The target was phosphoribosylpyrophosphate synthetase from Saprospirales.

Target sequence: MKLSKYRTMVDALNKLSQKGYKNGFKLRDKFLESLGSGKKYRPEDLCIVEYHRFEGETNPSDMSVVFALRSKNGEKGTVVSSYGTYANMSLISFLDKVKIQDRTAVAGK

Starting minibinder sequence: SEAERRRELLAFLRELEESLRRLKARAEAGNPNPSELYQNILLLKFQMEQAMSPEDRADAERRLAAMTRDVIGGSRPVADIAADLIDLVQELKQ

In silico complex, binder last:
């Protein structure tokens, strides 16, 4: 798990889509809603599988993180956290309550 | 292995420190970004959970929780909280 291994957010989203993370999630009040299924998830319903941090190419202060999420019912998707908006703080607070999955760097786990 | 996890943590900490110094400088220049700071706190928390035992990370986690409260509450300048986080990162690198 790194700040970013991909050169751009588009590259990361494309690679994540190849791994099954095809749909976006959007924060609605206290839930993340899948834009694919329409289902709403609480933090305890989700797990962060990986995340990737990017600085803006045109404006370095335009920072974002892509989170790859998996739900208890097996749905995969992504959410993007960008700086400088009220939604960013609410989303970051939501994600702060979400469990992160173990890294594959540990042998056998 | 523990050695591999430690190497990964150190690489992450070096990159995070650089990002935090740039974030701090932007805040000092009048462009504070509390969301970016909170996000960096969150990423460090995740990295420590994956790389350190609960016993080894307990003090750092308490300090991160305090910084989180300060960021969310808007009670301290972003630059000052970033400086505290940089200090923690430097301690973790040792």
């Amino acid at each position: 798990m790194k700040l970013s291994k991909y050169r751009t957010m588009v590259d990361a989203l494309n690679k994540l889509s190849q791994k099954g993370y095809k749909n976006g999630f959007k924060l609605r009040d206290k839930f993340l809603e899948s834009l694919g299924s329409g289902k709403k998830y609480r933090p305890e319903d989700l797990c962060i599988v990986e995340y990737h941090r990017f600085e803006g190419e045109t404006n370095p202060s335009d920072m974002s993180v892509v989170f790859a999420l998996r739900s208890k019912n097996g749905e995969k998707g992504t959410v993007v956290s960008s700086y400088g908006t009220y939604a960013n703080m609410s989303l970051i607070s939501f994600l702060d309550k979400v469990k992160i999955q173990d890294r594959t760097a540990v042998a056998g786990k | 292995s523990e050695a591999e996890r430690r190497r990964e943590l150190l690489a992450f900490l070096r990159e995070l420190e650089e990002s935090l110094r740039r974030l701090k400088a932007r805040a000092e220049a009048g462009n504070p970004n509390p969301s970016e700071l909170y996000q960096n706190i969150l990423l460090l928390k995740f990295q420590m959970e994956q790389a350190m035992s609960p016993e080894d990370r307990a003090d750092a986690e308490r300090r991160l929780a305090a910084m989180t409260r300060d960021v969310i509450g808007g009670s301290r300048p972003v630059a000052d909280i970033a400086a505290d986080l940089i200090d923690l990162v430097q301690e973790l690198k040792q």

All structures and binding effects described here were computed predictions, not measurements.

Step 1 made the edit L43G in the binder's second helix, where leucine rested against the target's Y51 and R53. Built from the starting design, which served as the template, the variant was predicted to bind far more weakly and was dropped. No reliable bound arrangement emerged. Glycine probably both removed a hydrophobic anchor and loosened the helix.

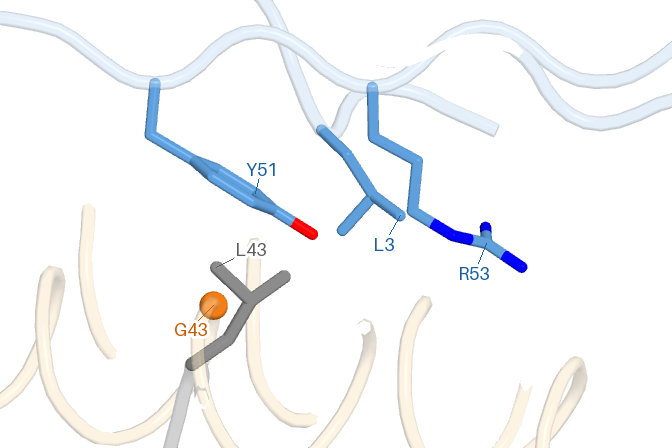
L43G is shown with the old side chain in gray, the new residue in orange, and target residues L3, Y51 and R53 in blue. Here and below, any dashes link polar atoms that lie close in one sampled model; the text goes by what most predictions agree on, which may be fewer bonds.

Step 2 tried Y38H in helix 2. The tyrosine touched target M89, I92, S93 and D96, and hydrogen-bonded to D96. The edit was predicted to weaken binding and was not kept. Histidine retained only the I92 contact, and the binder shifted. Its smaller, more polar ring probably could not span the hydrophobic patch and reach the aspartate.

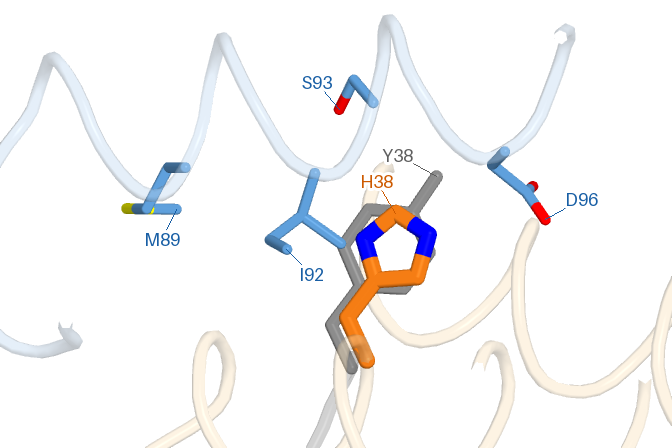
Y38H is shown with target M89, I92, S93 and D96.

Step 3 introduced E15Y in helix 1, where glutamate lay against target L3. With tyrosine installed, the design was expected to bind about equally well, and the template stood. The ring met target M1 and R53, while binder F12 lost contact with target L3, so gains and losses may have cancelled.

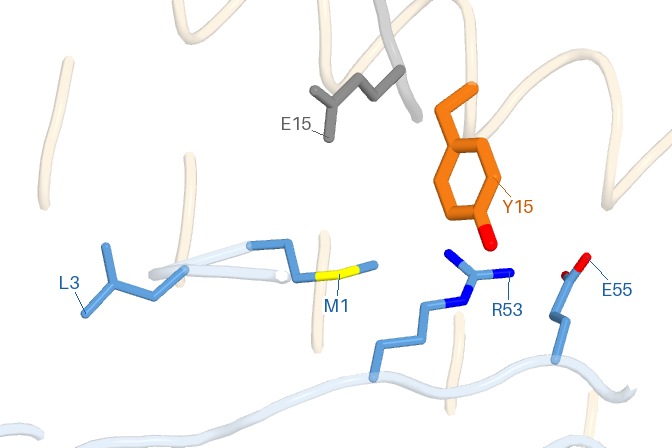
E15Y appears beside target M1, L3, R53 and E55.

Step 4 combined L16I+E36K+L43E. Binder L16, in helix 1, had no lasting target contact; in helix 2, E36 touched target M63, and L43 touched target Y51 and R53. Of the two designs, the template was by far the better predicted binder and was retained. The variant could not be placed reliably. Burying a charge at position 43 was a plausible cause, although the edits were not separated.

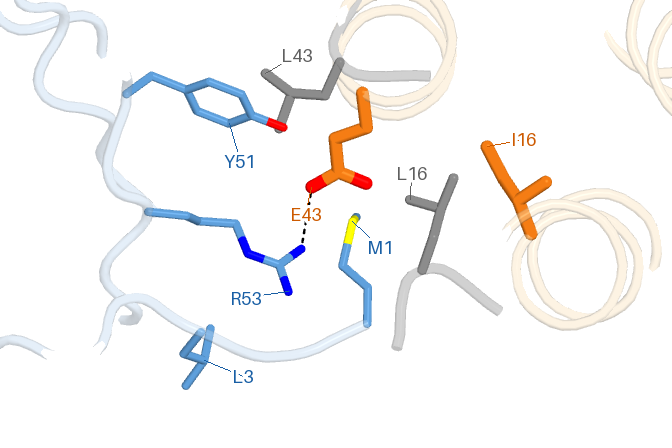
L43E and L16I are shown with target M1, L3, Y51 and R53.

Step 5 made R5Y+S19D+E36T. In helix 1, R5 had no regular partner and S19 hydrogen-bonded to target R53; in helix 2, E36 touched target M63. The variant was modelled as the stronger binder and became the template. Y5 lay against target R103, D19 formed a salt bridge with target R53, and T36 met target Y83 while hydrogen-bonding to the target's G84 backbone. Binder E15 also paired with R53, and binder N33 and S35 reached target G84 and A87, respectively. Better charge pairing and added packing may both have helped.

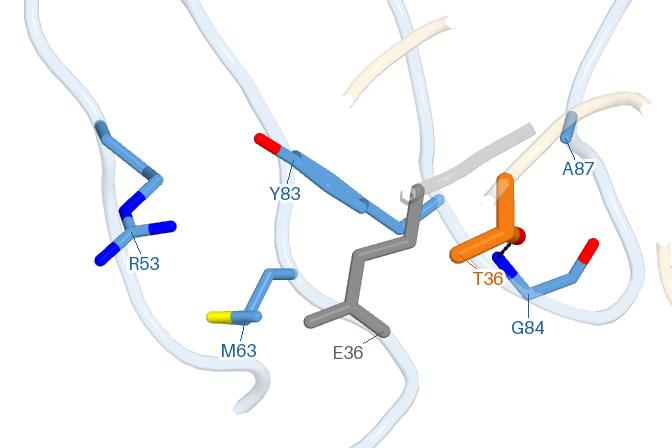
E36T is shown among target R53, M63, Y83, G84 and A87.

Step 6 tested V71L in helix 3, where valine only grazed target M89. The edit was predicted to strengthen binding and was carried forward. Leucine made no lasting target contact, but the binder shifted: its L42 reached target F67 and its F46 reached target E50, while its N33 and T36 let go of the target's Y83–G84 loop. The benefit was presumably indirect, perhaps through repacking of the binder's helices.

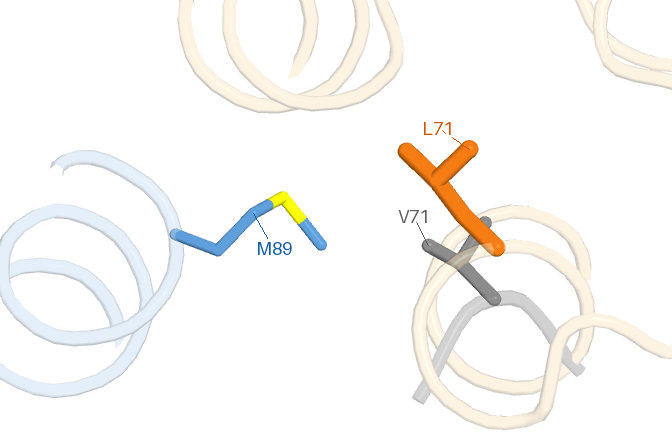
V71L is shown with target M89.

Step 7 placed L9Q in helix 1, at a leucine with no persistent target contact. With glutamine installed, the design was expected to bind far less well and was discarded. Q9 also stayed off the target, but binder L42, F46 and Q47 lost their links to target F67, E50 and Y51, respectively, even as other contacts formed. The leucine may have supported the binder's own fold.

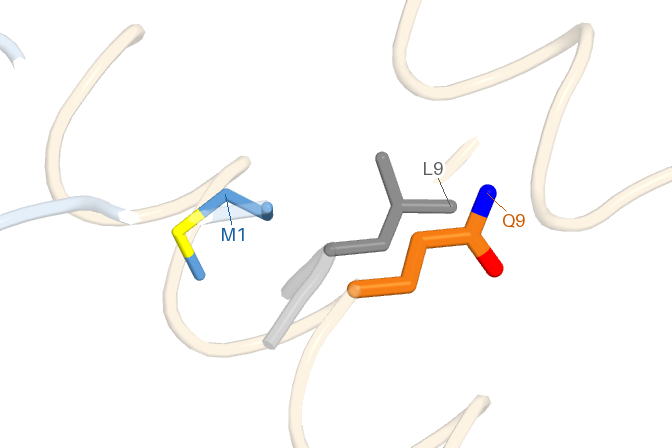
L9Q appears with target M1.

Step 8, Y5R, restored the original residue where tyrosine lay against target R103. Between template and variant, the predictions strongly favored the template, so Y5 stayed. Arginine still touched R103, but probably brought like charges together where an aromatic ring could stack. This reversal isolated position 5 and suggested that it had contributed to the gain in step 5.

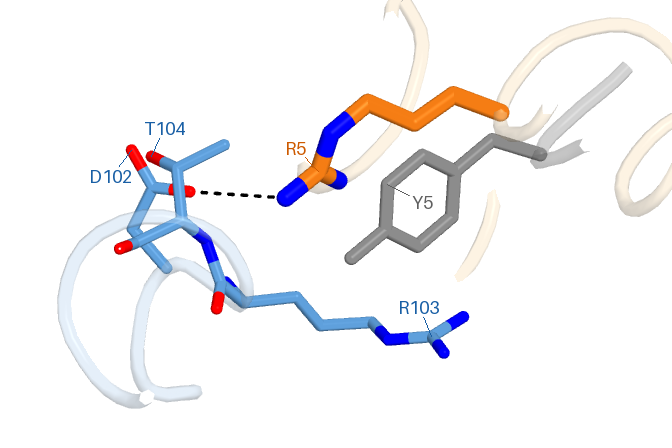
Y5R is shown beside target D102, R103 and T104.

Step 9 tried A11Y in helix 1, where alanine just brushed target M1. The variant was computed to be neither stronger nor weaker than the template and was not adopted. Tyrosine made fuller contact with M1, but touching a probably flexible chain end seemed to be worth little.

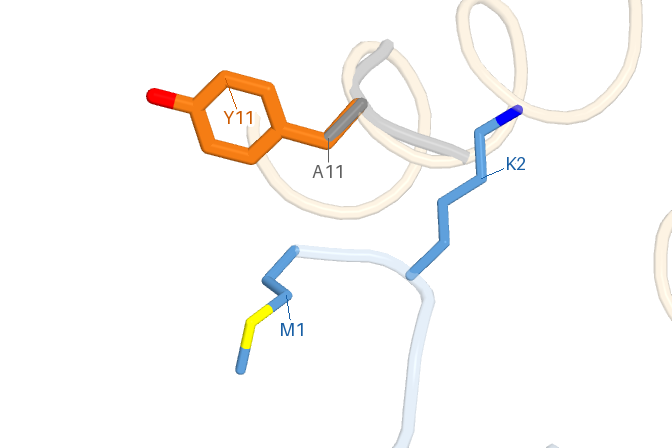
A11Y is shown with target M1 and K2.

Step 10 made R22I in helix 1, where arginine had only marginal contact with target S61. The calculations predicted weaker binding, so R22 stayed. Isoleucine settled against S61 and binder L42 regained target D96, while binder F46 lost target E50. A branched hydrophobic side chain may have suited this polar edge poorly.

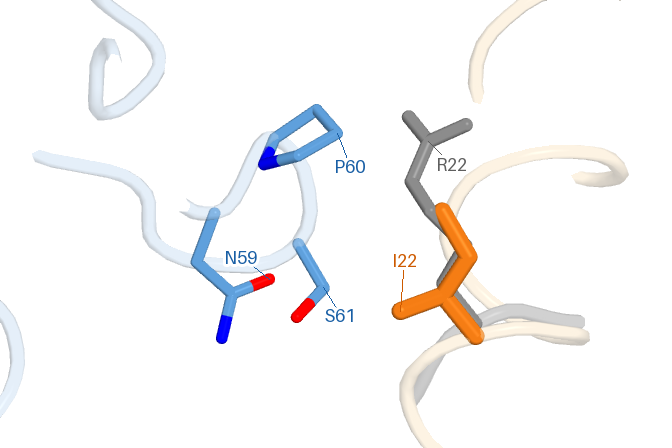
R22I appears beside target N59, P60 and S61.

Step 11 returned, with A11V, to the alanine that skimmed target M1. With valine in place, the design was expected to be an inferior binder and was set aside. V11 held no regular target contact, and binder F46 lost target E50. Since tyrosine had been tolerated, bulk was an unlikely explanation; valine's branching close to the backbone, which helices disfavor, fitted better.

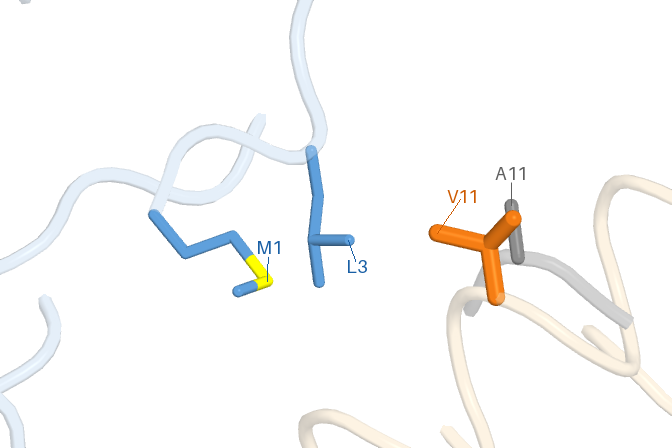
A11V is shown with target M1 and L3.

Step 12 introduced E49Y in helix 2, where glutamate touched target I100. Of the two designs, the variant was the better predicted binder, and it became the template. Y49 lay across target I100 and D102 and formed a backbone-to-backbone hydrogen bond with target R103. The binder also moved, bringing its T36, Q39 and N40 onto target Y83. The ring probably covered I100 better while removing a negative charge near D102.

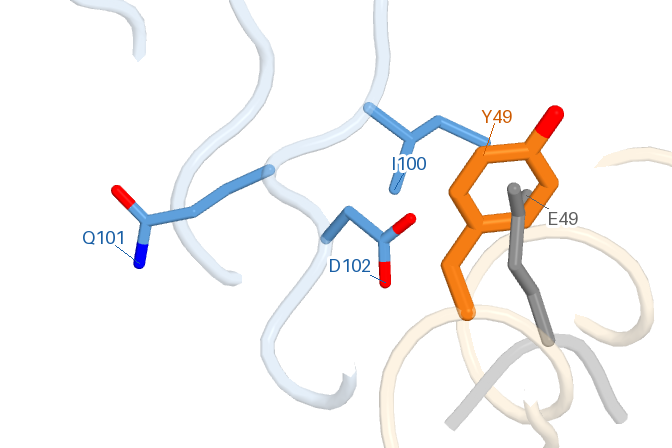
E49Y is shown with target I100, Q101 and D102.

Step 13 combined N33R+Q39H+F46Y. Binder N33, in a loop, grazed target G84. In helix 2, Q39 touched target V65, Y83 and I92 and hydrogen-bonded to S81, while F46 nestled among target I48, V49, E50, Y51 and I100. The variant was modelled as the weaker binder and was dropped. R33 made only glancing contacts, H39 kept the S81 bond but lost V65, and Y46 added a hydrogen bond to the V49 backbone. Binder N40 lost its bond to target Y83. Burying a hydroxyl may have cost more than its bond repaid, but no single edit could be blamed.

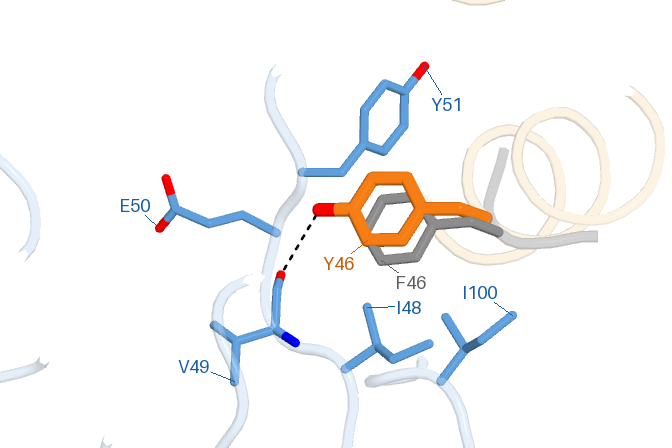
F46Y appears among target I48, V49, E50, Y51 and I100.

Step 14 made Y38F+L42N+P54Q. In helix 2, Y38 covered target M89, I92 and S93 and bonded to D96, while L42 touched target F67 and L95. Binder P54, in helix 3, brushed target D102 and T104. Together the edits were predicted to weaken binding greatly, and none was kept. No dependable complex was obtained. Losing the tyrosine hydroxyl and putting a polar amide against hydrophobic residues were both plausible causes.

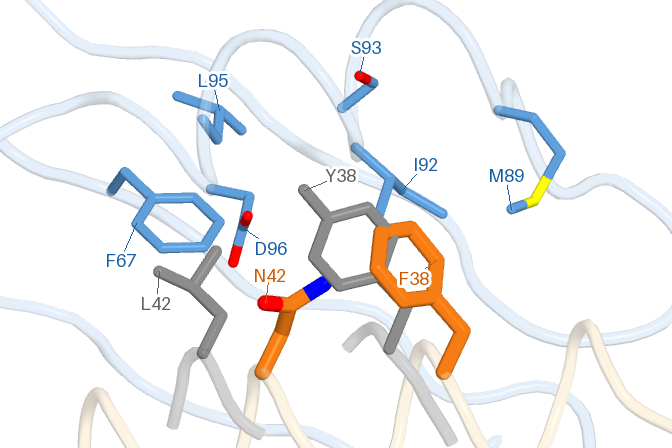
Y38F and L42N are shown with target F67, M89, I92, S93, L95 and D96.

Step 15 tested L43V, at a leucine that by then touched target Y51, V65 and F67. With valine installed, the design was expected to bind less well, and the template stood. V43 reached only Y51, and binder T36 and N40 lost hold of target Y83. Valine was hydrophobic but apparently too short to fill the site.

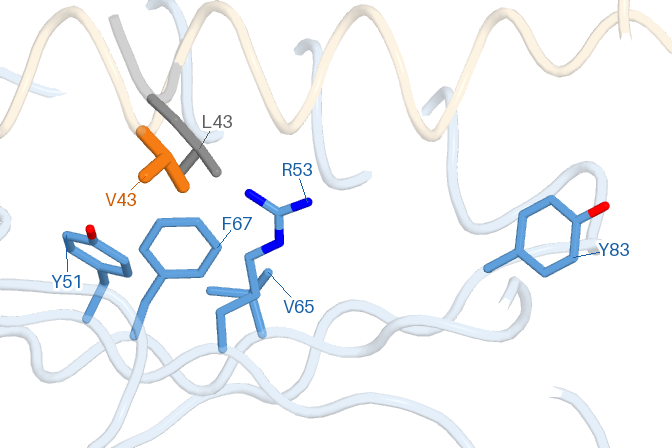
L43V is shown with target Y51, R53, V65, F67 and Y83.

Step 16 combined Y49L+R57V+T68K. Binder Y49 engaged target I100, D102 and R103; in helix 3, R57 formed a salt bridge with target D102, and T68 scarcely met target D96. The template was much the better predicted binder of the two and was retained. L49 kept only I100, V57 lost the bridge, and the binder shifted, its T36 and Q39 leaving target Y83. A new salt bridge from K68 to D96 apparently could not offset these combined losses.

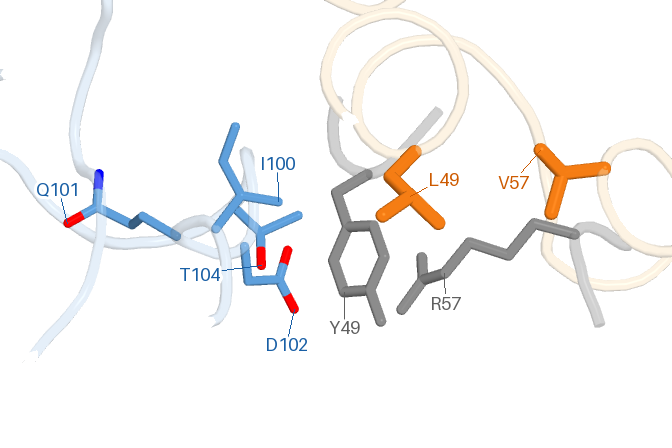
Y49L and R57V appear beside target I100, Q101, D102 and T104.

Step 17 tried L43F at the leucine seated against target Y51, V65 and F67. The variant was computed to be far weaker than the template and was rejected. Phenylalanine touched target L3, Y51, R53 and V65 but missed F67. Binder Q39 lost target V65 and S81, and binder L42 lost target L95, suggesting that the larger, rigid ring pried its neighbors away.

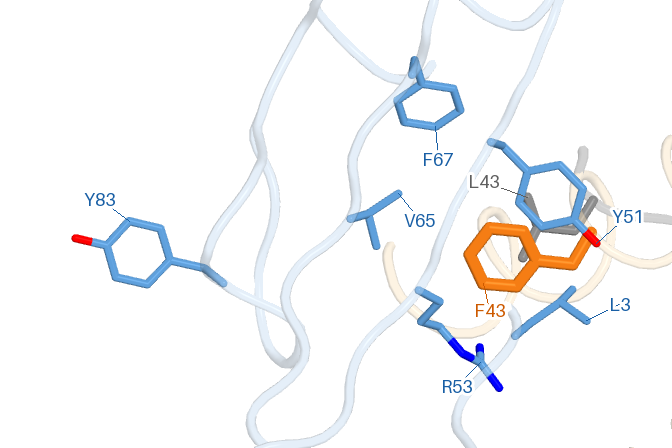
L43F is shown among target L3, Y51, R53, V65, F67 and Y83.

Step 18 made S35A+L43A+F46M along helix 2. S35 touched target M89, L43 touched target Y51, V65 and F67, and F46 covered target I48 through Y51 and I100. The set was predicted to weaken binding sharply and was not kept. In the shifted complex, A35 met target Y83, A43 retained only Y51, and M46 lost V49. Binder D19 also lost its salt bridge to target R53. Thinning the hydrophobic center probably unseated the helix.

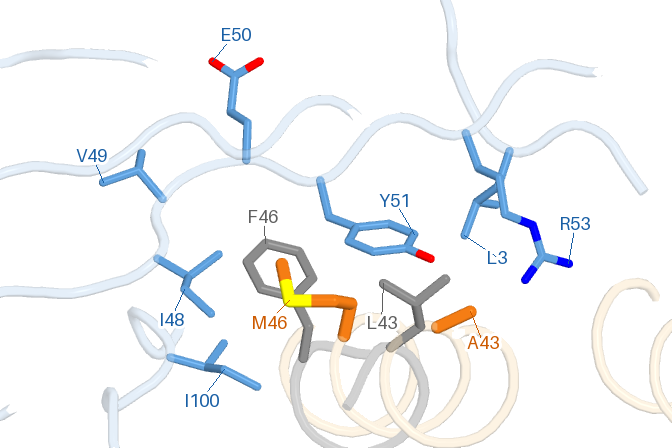
F46M and L43A are shown with target L3, I48, V49, E50, Y51, R53 and I100.

Step 19 applied L43A alone to the leucine contacting target Y51, V65 and F67. With alanine installed, the design was expected to be a far inferior binder and was discarded. A43 touched only Y51, binder S35 and Y38 lost target M89, and binder T36 lost target Y83. This edit thus sufficed for a large predicted loss, probably by leaving a cavity, though that did not show its companions in step 18 to be harmless.

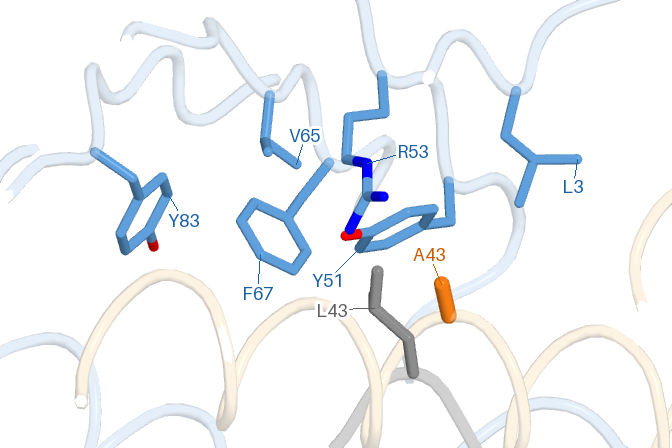
L43A appears with target L3, Y51, R53, V65, F67 and Y83.

The best design overall was the template from step 12, carrying R5Y+S19D+E36T+E49Y+V71L. It was predicted to bind far better than the starting design, and its interface was modelled with confidence.

Final sequence: SEAEYRRELLAFLRELEEDLRRLKARAEAGNPNPSTLYQNILLLKFQMYQAMSPEDRADAERRLAAMTRDLIGGSRPVADIAADLIDLVQELKQ

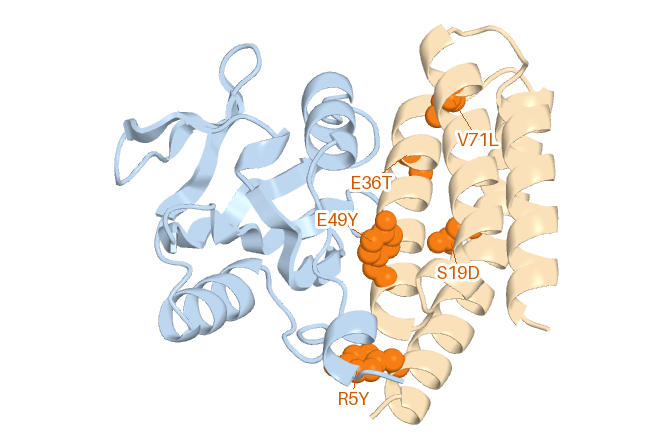
The whole final complex is shown with the target in pale blue, the binder in pale orange, and side chains that differ from the start as orange spheres.

Taken together, the predictions favored a binder whose second helix laid a closely fitted hydrophobic face against the target. Position 43 gave the clearest lesson: leucine spanned target Y51, V65 and F67, whereas valine did worse and glycine, alanine and phenylalanine far worse. At position 38, tyrosine covered target M89 and I92 and bonded to D96, which histidine could not match. Binder L42 against target F67 and L95, binder F46 against the target's I48–Y51 strand, and binder Q39 bonded to target S81 completed the center, although these were changed only in combinations.

Around that center, the predictions favored tyrosine at binder position 5, against target R103, and at position 49, against target I100 and D102. The best design also matched charges, pairing its E15 and D19 with target R53, its K45 with target D96 and its R57 with target D102, though no salt bridge was shown to help on its own. Away from direct contact, leucines at binder positions 9 and 71 were preferred, probably for supporting the fold. The changes to avoid, by these predictions, were resizing L43, placing arginine at position 5, replacing L9 with polar glutamine, and putting valine at position 11 or isoleucine at position 22 of the binder's first helix.